Scientist: The target is a DUF222 domain-containing protein from an Actinomycetes bacterium: MRFASSRSSRSRLVDLVAALDEDDAPAAATWRLVSEAAAKLGLPRPSYPHVRRLVIAERHRRRLRRARNEILEEAASTLAAGRVPGFDYTLGRLLDAEAALAAEEAGVSETQGALRG

The starting binder is this nanobody: QVQLVESGGGLVQAGGSLRLSCAASGSILRKKFIGWYRQAPGKQRELVAAIYGVVSTSYADSVKGRFTLSRDNAKNTVYLQMNSLKPEDTAVYYCNVVENGDYWGQGTQVTVSS

Computed backbone of the complex, before any changes:
């Protein structure tokens, strides 16, 4: 059970931003809420620039997920209407959306690593 | 606006199990920071367990391995499964949601007899 009994404070900070950030709020509001939650969890108080970077990354991931989900909903709607989606076109769009999400995930991991170093 | 209702407390023998529920109205608990606190007589209220993000959880050392948080988004409810209960777990348990303020339920009593 490697790493199952504890988690890094940076990994939990990413999760706190994801939980507390709202798209229509300023990053400073998210920073206040994340700082409060971090204190409750016994984590170091995060800096505003750090949280702001995480907010930007989180909102970008949300946009990518919404784009991927729209493709899936379009395909599902087409099937519900008794039509067959263009297989090669739909698959190509989905593969592109998944690649964008994978690239975004890799960038988040590298950012966390760089902050450690 | 946010209302939280805890349930599932009661009297149980040491070694027993209980499942606490926190049902919310006026707010969607999905992806929110939700914490369970407890307060024993004469003691300060302490964080016991928290769930945030999709699957992230944190537990106080005194309950790790015995308590498990889970979320049922369809019912807008968070559960605290408490196993291997000890008399020192006796307390009033409170649900907490962090949003644009702190929201608390009324509390549910858990009493563990030896």
């Amino acid at each position: 059970m490697r790493f199952a009994s504890s988690r890094s404070s940076r990994s939990r900070l990413v999760d706190l931003v994801a939980a507390l950030d709202e798209d229509d709020a300023p990053a400073a509001a998210t920073w206040r809420l994340v700082s409060e939650a971090a204190a409750k969890l016994g984590l170091p108080r995060p800096s505003y620039p750090h949280v702001r970077r995480l907010v930007i990354a989180e909102r970008h991931r949300r946009r990518l997920r919404r784009a991927r989900n729209e493709i899936l909903e379009e395909a599902a709607s087409t099937l519900a209407a008794g039509r067959v989606p263009g297989f090669d076109y739909t698959l190509g769009r989905l593969l592109d959306a998944e690649a964008a999400l994978a690239a975004e995930e890799a960038g988040v991991s590298e950012t966390q690593g760089a902050l450690r170093g | 606006q946010v209302q939280l209702v805890e349930s599932g407390g009661g009297l149980v023998q040491a070694g027993g199990s209980l499942r606490l529920s926190c049902a919310a109205s006026g707010s969607i608990l999905r992806k929110k920071f939700i914490g369970w606190y407890r307060q024993a007589p004469g003691k300060q209220r302490e964080l016991v367990a928290a769930i945030y993000g999709v699957v992230s959880t944190s537990y106080a050392d005194s309950v790790k391995g015995r308590f498990t948080l889970s979320r049922d988004n369809a019912k807008n409810t968070v559960y605290l499964q408490m196993n291997s209960l000890k008399p020192e777990d006796t307390a009033v348990y409170y649900c907490n949601v962090v949003e644009n303020g702190d929201y608390w339920g009324q509390g549910t009593q858990v009493t563990v007899s030896s």

All structures and binding outcomes here are predictions from modelled complexes, with nothing measured.

What's your best estimate of whether K31R+S58N in the binder strengthens, weakens or preserves binding?

Colleague: Preserves it, by this estimate, so the starting design remains the current lead. Binder K31 in CDR1 sits near the like charge of target R65, and arginine keeps that charge. Binder S58 in CDR2 hydrogen-bonds to target R12, which asparagine could also do, though the variant's pose is too uncertain to tell.

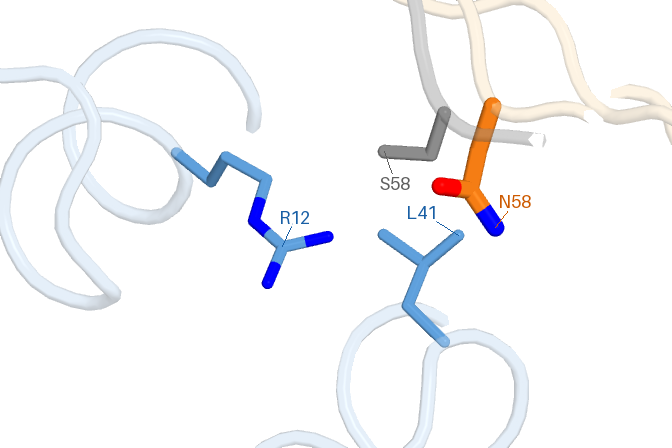
Binder S58N beside target R12 and L41, with the old side chain gray, the new one orange and target residues blue. Each close-up shows one of several predicted models, with close polar atoms joined by dashes; the discussion ignores those that don't recur across predictions.

Scientist: What's the binding outcome of Y52T+S56N?

Colleague: A predicted reduction. In CDR2, binder Y52 rests against target D15, L16 and L41, while binder S56 hydrogen-bonds to that same aspartate. The new contacts are unclear, but threonine is probably too short to cover the ring's footprint.

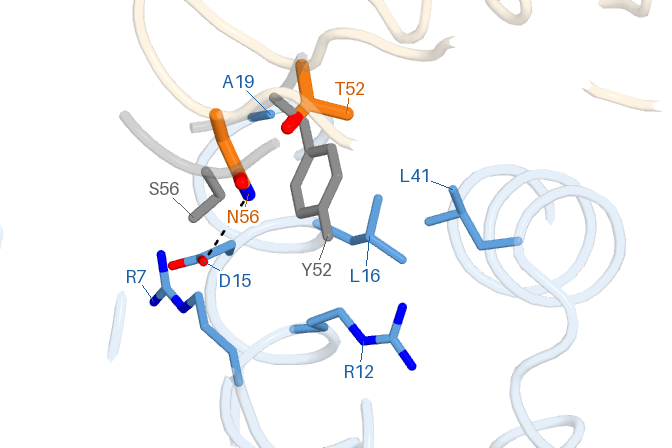
Y52T+S56N near target D15, L16 and L41.

Scientist: How would you characterise the impact of K31M+Y52F on the bound state?

Colleague: The modelled bound state is destabilised, with no dependable pose. Methionine removes the positive charge near target R65, and phenylalanine keeps the ring but lacks the hydroxyl. That hydroxyl may matter at a partly polar site, though the pair doesn't isolate it.

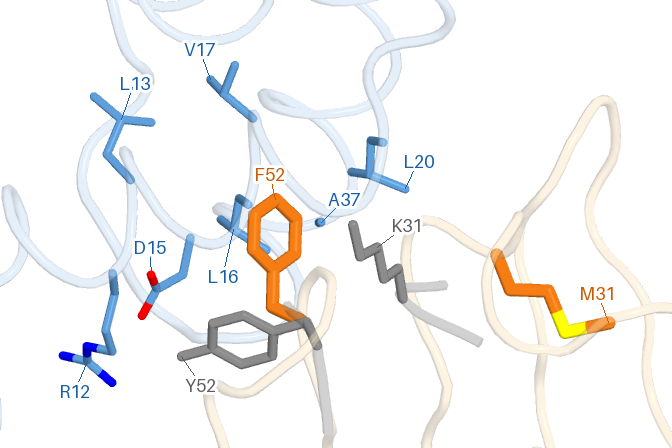
K31M+Y52F overlaid on the earlier pose, with target D15, L16 and L20.

Scientist: Does K31I+A50M strengthen, weaken or preserve binding?

Colleague: Preserves it, by this estimate, and neither substitution is kept. Binder I31 has no stable contact, while M50 reaches target K40 and L41, where alanine only grazed the leucine. The pose shifts: binder F33 trades target L16 and L41 for L33, and binder Y52 trades target D15 for A19. The gains and losses may cancel.

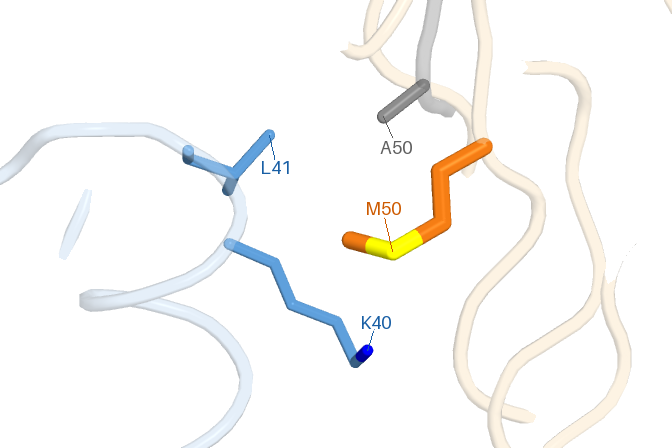
A50M beside target K40 and L41.

Scientist: What's the outcome of F33P+S56N?

Colleague: A reduction in predicted binding. Binder F33 in CDR1 lies against target L16, A37, K40 and L41, a largely hydrophobic patch. The variant can't be placed reliably, but proline offers less surface and constrains the backbone, and asparagine may disturb the serine's hydrogen bond to target D15.

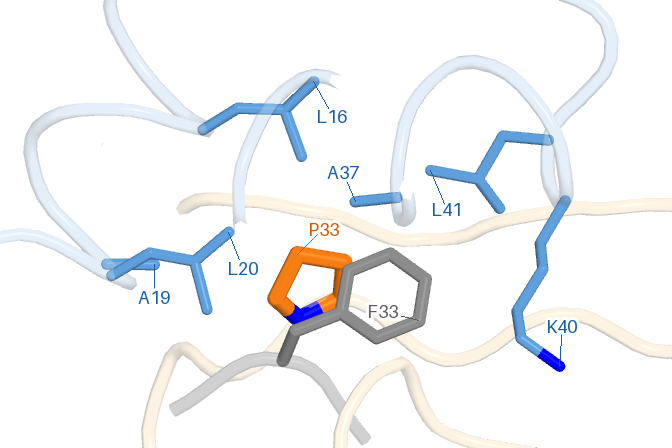
F33P facing target L16, A37, K40 and L41.

Scientist: How does F33N+N96T affect the bound state?

Colleague: It is predicted to be destabilised, and its geometry is uncertain. A small polar amide seems a poor replacement for the ring among the target's leucines. Binder N96 in CDR3 also hydrogen-bonds to target K40, which threonine may not reach.

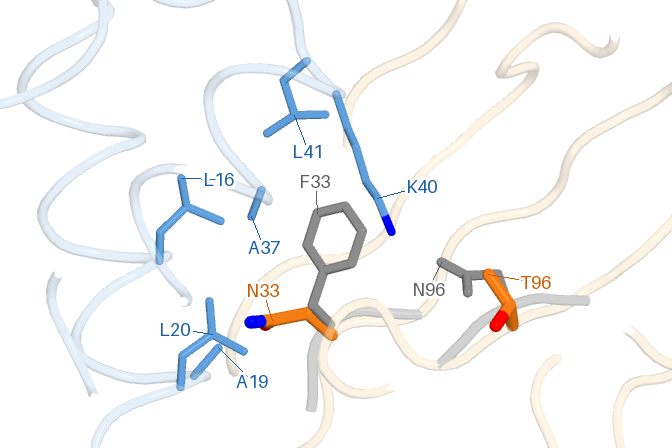
F33N+N96T overlaid on the earlier pose, with target L16, K40 and L41.

Scientist: What's your best estimate for G53E+D102E?

Colleague: It weakens binding, by this estimate. Binder G53 lightly touches target D15 and A19, while binder D102 forms a salt bridge with target K40 near target E36. Without a trustworthy pose, I can only infer that either glutamate might bring its charge too near a target acid.

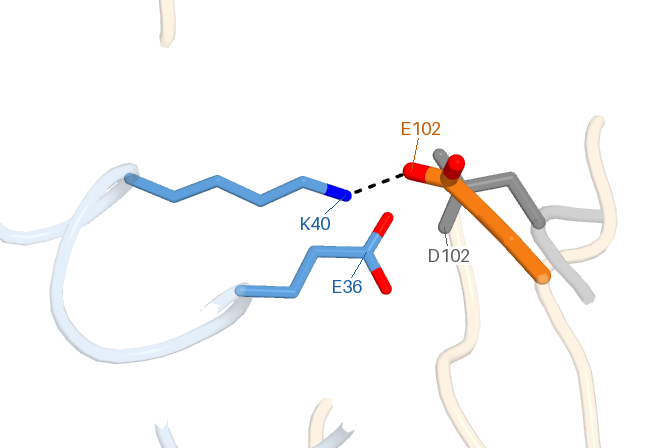
D102E beside target E36 and K40.

Scientist: What's the binding outcome of Y52F+G53D?

Colleague: A computed reduction, with the new contacts unresolved. The binder again loses the tyrosine hydroxyl and again gains an acid near target D15. Either could hurt, as could giving up glycine's flexibility in CDR2.

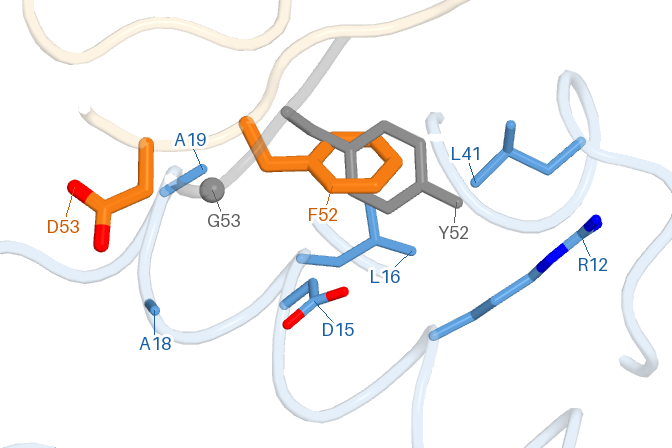
Y52F+G53D near target D15, L16 and A19.

Scientist: What impact does Y52D+S56T have on the bound state?

Colleague: It is destabilised in the prediction. No clear pose emerges, but aspartate would replace the ring against target L16 and L41 with a charge liable to repel target D15. Threonine keeps serine's hydroxyl, so it looks like the milder substitution.

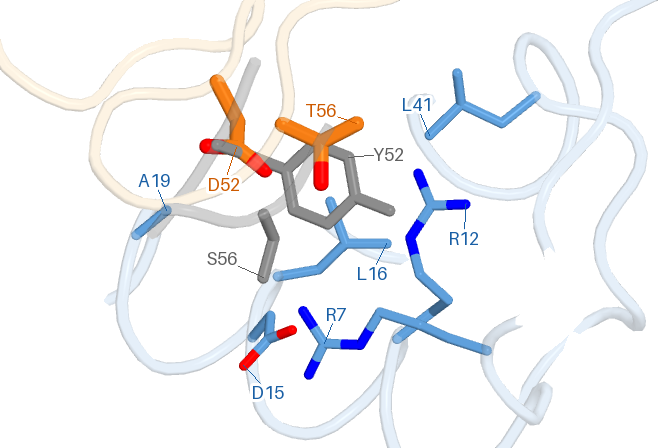
Y52D+S56T near target D15, L16 and L41.

Scientist: Would you expect S58N+E99G to strengthen, weaken or preserve binding?

Colleague: Strengthen it, by this estimate, and this becomes the current lead. Binder position 58 exchanges a hydrogen bond to target R12 for packing against target L41. In CDR3, E99 only brushed target L33, and glycine brushes target L20 and L33. Since S58N brought no gain alongside K31R, removing the glutamate may help, perhaps because the target is acidic nearby, but the contacts don't settle it.

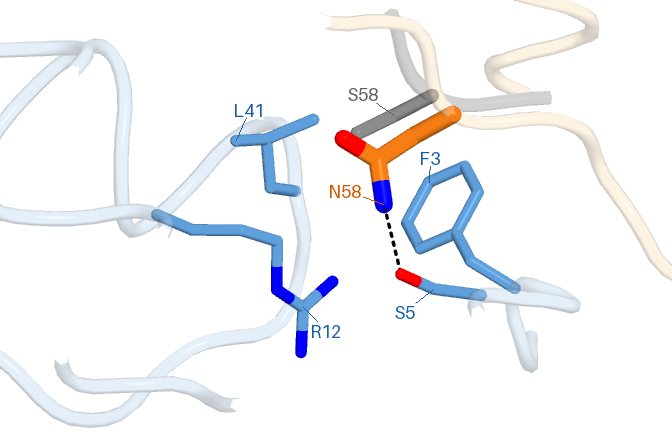
S58N with target F3, S5, R12 and L41.

Scientist: What's the outcome of F33L+A50R on that lead?

Colleague: A large predicted reduction, with no reliable placement. Leucine is hydrophobic but lacks the ring's broad face. Methionine was tolerated at binder position 50, so arginine's charge near target K40 may be more troublesome than its length.

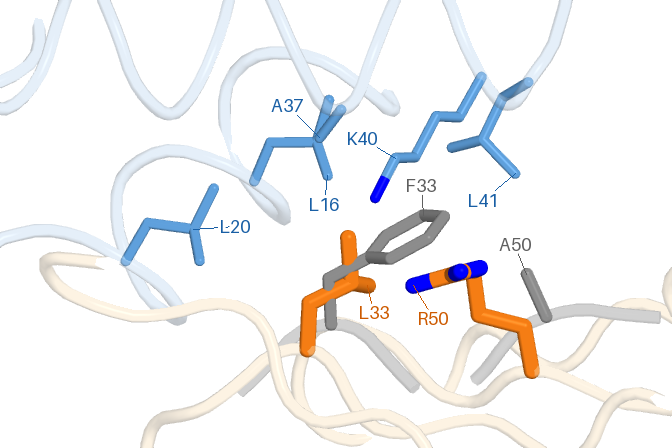
F33L+A50R facing target L16, A37, K40 and L41.

Scientist: How would you characterise the bound state with Y52E+V98N?

Colleague: Strongly destabilised, as modelled. In the current lead, binder Y52 covers target D15, L16 and L41, and binder V98 leans on target K40. The new arrangement is uncertain, but both substitutions trade packing surface for polarity, and glutamate may repel target D15.

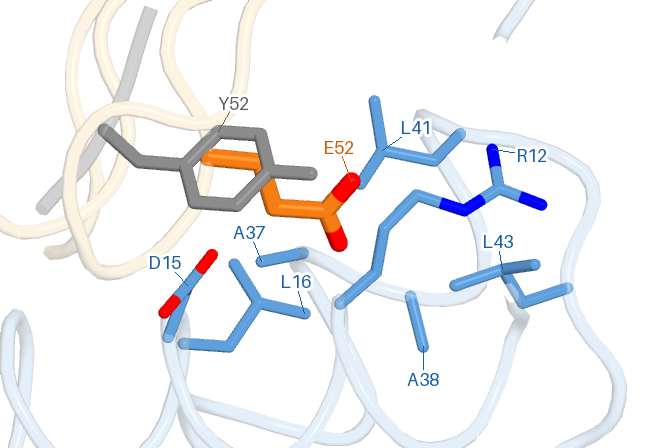
Y52E overlaid on the earlier pose, with target D15, L16 and L41.

Scientist: Does Y52K+D102N strengthen, weaken or preserve binding?

Colleague: Weakens it greatly, by this estimate, and leaves the pose in doubt. Asparagine cannot keep binder D102's salt bridge to target K40. Lysine might pair with target D15, but would probably be a poor match for the leucines beneath the tyrosine.

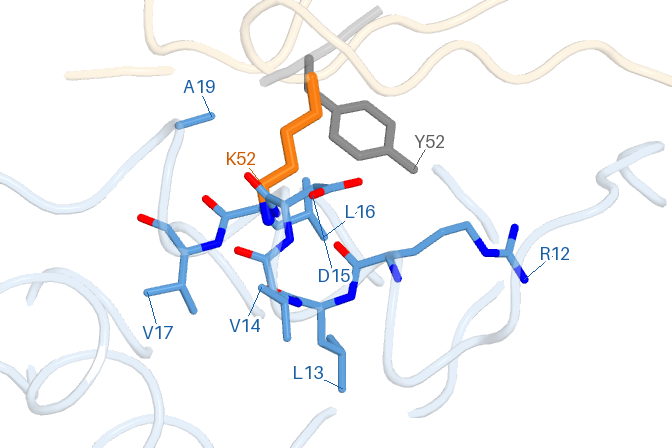
Y52K overlaid on the earlier pose, with target R12, D15 and L16.

Scientist: What's the binding outcome of K31R+V98F?

Colleague: A large predicted improvement, and both carry forward. Where valine met only target K40, binder F98 spreads across target L20, L33, E36, A37 and K40. The backbone at binder S56 and T57 gains hydrogen bonds to target D15 and R12, respectively. Target K40 gains binder L47 as a neighbour but loses its contacts with binder F33 and N96. Since binder R31 merely sits near the like charge of target R65, the ring's burial is the likelier cause.

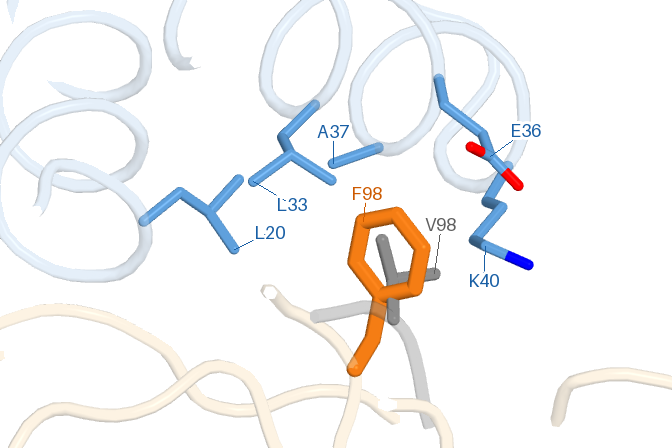
V98F among target L20, L33, E36, A37 and K40.

Scientist: How does V55I+F98A affect the bound state?

Colleague: It is sharply destabilised in the prediction. Alanine keeps just a glancing contact with target L20, and binder S56 loses its backbone bond to target D15. New contacts from binder F33 to target L20 and binder Y37 to target K40 apparently can't compensate. Binder position 55 makes little contact before or after, so this round supports the importance of F98.

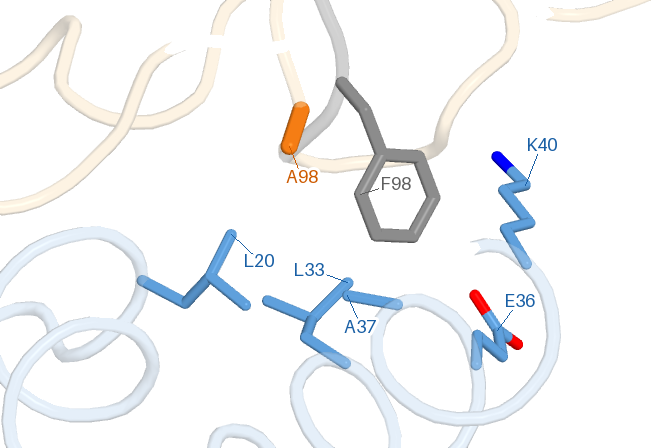
F98A among target L20, L33, E36, A37 and K40.

Scientist: What's your best estimate for I28T+N100R?

Colleague: It strengthens binding, by this estimate, and becomes the current lead. Binder N100 hardly reached target L33, whereas arginine lies against target E22 and forms a salt bridge with target D24. That plausibly outweighs losing binder K32's salt bridge to target E22. Binder position 28 has no lasting contact in either form, so any contribution there is unexplained.

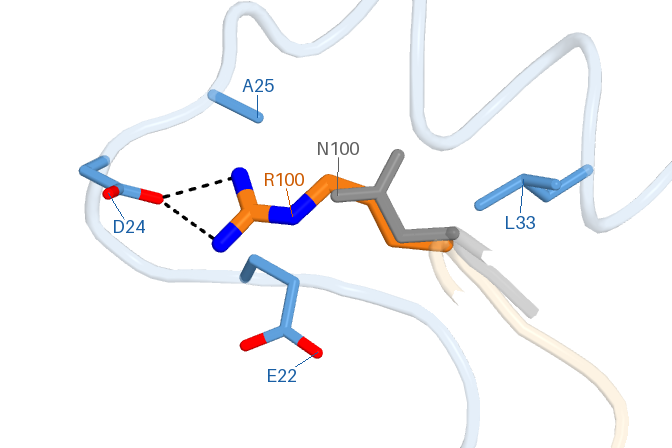
N100R near target E22, D24, A25 and L33.

Scientist: What's the binding outcome of Y52I+R100Y?

Colleague: A predicted reduction, so neither is kept. Binder Y100 touches target E22, A25, A29 and L33 and hydrogen-bonds to target T30, but the salt bridge goes. Binder I52 keeps target D15 and L16 while losing R12 and L41. The pose shifts, picking up target F3, S6 and R7 and breaking the backbone bonds from binder V54, V55 and S56 to target D15. The added contacts seem worth less than those lost.

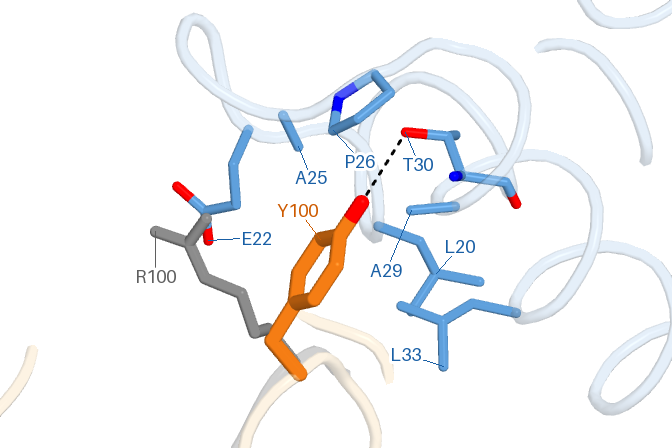
R100Y near target E22, A25, A29, T30 and L33.

Scientist: Which design comes out best overall?

Colleague: The one carrying I28T+K31R+S58N+V98F+E99G+N100R, which has a confidently modelled interface and is predicted to bind far better than the start: QVQLVESGGGLVQAGGSLRLSCAASGSTLRRKFIGWYRQAPGKQRELVAAIYGVVSTNYADSVKGRFTLSRDNAKNTVYLQMNSLKPEDTAVYYCNVFGRGDYWGQGTQVTVSS

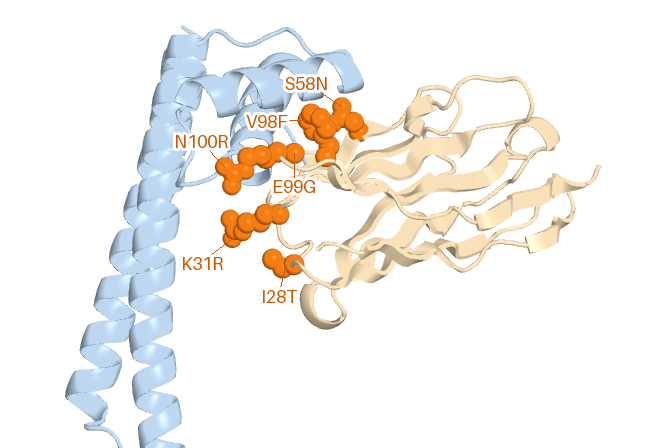
The whole final complex, with the target pale blue, the binder pale orange and side chains that differ from the start as orange spheres.

Scientist: What does this target want from a binder?

Colleague: The predictions favor aromatic side chains over its helices: binder F33 on target L16, A37 and L41, binder Y52 on target R12, D15, L16 and L41, and binder F98 on the patch around target L20, L33 and A37. Around these, they favor matched polar partners. The binder's backbone from V54 to S56 and the S56 hydroxyl hold target D15, binder T57 and N58 hydrogen-bond to target R12 in the final complex, and positive binder R100 meets the target's acidic loop at E22 and D24.

Because the substitutions come in pairs, individual roles remain inferences. Still, every variant replacing one of those three rings fares worse, even with a similar residue. The predictions also argue against acids near target D15, a positive charge at binder position 50, and extra contacts that come at the cost of the CDR2 backbone's hydrogen bonds.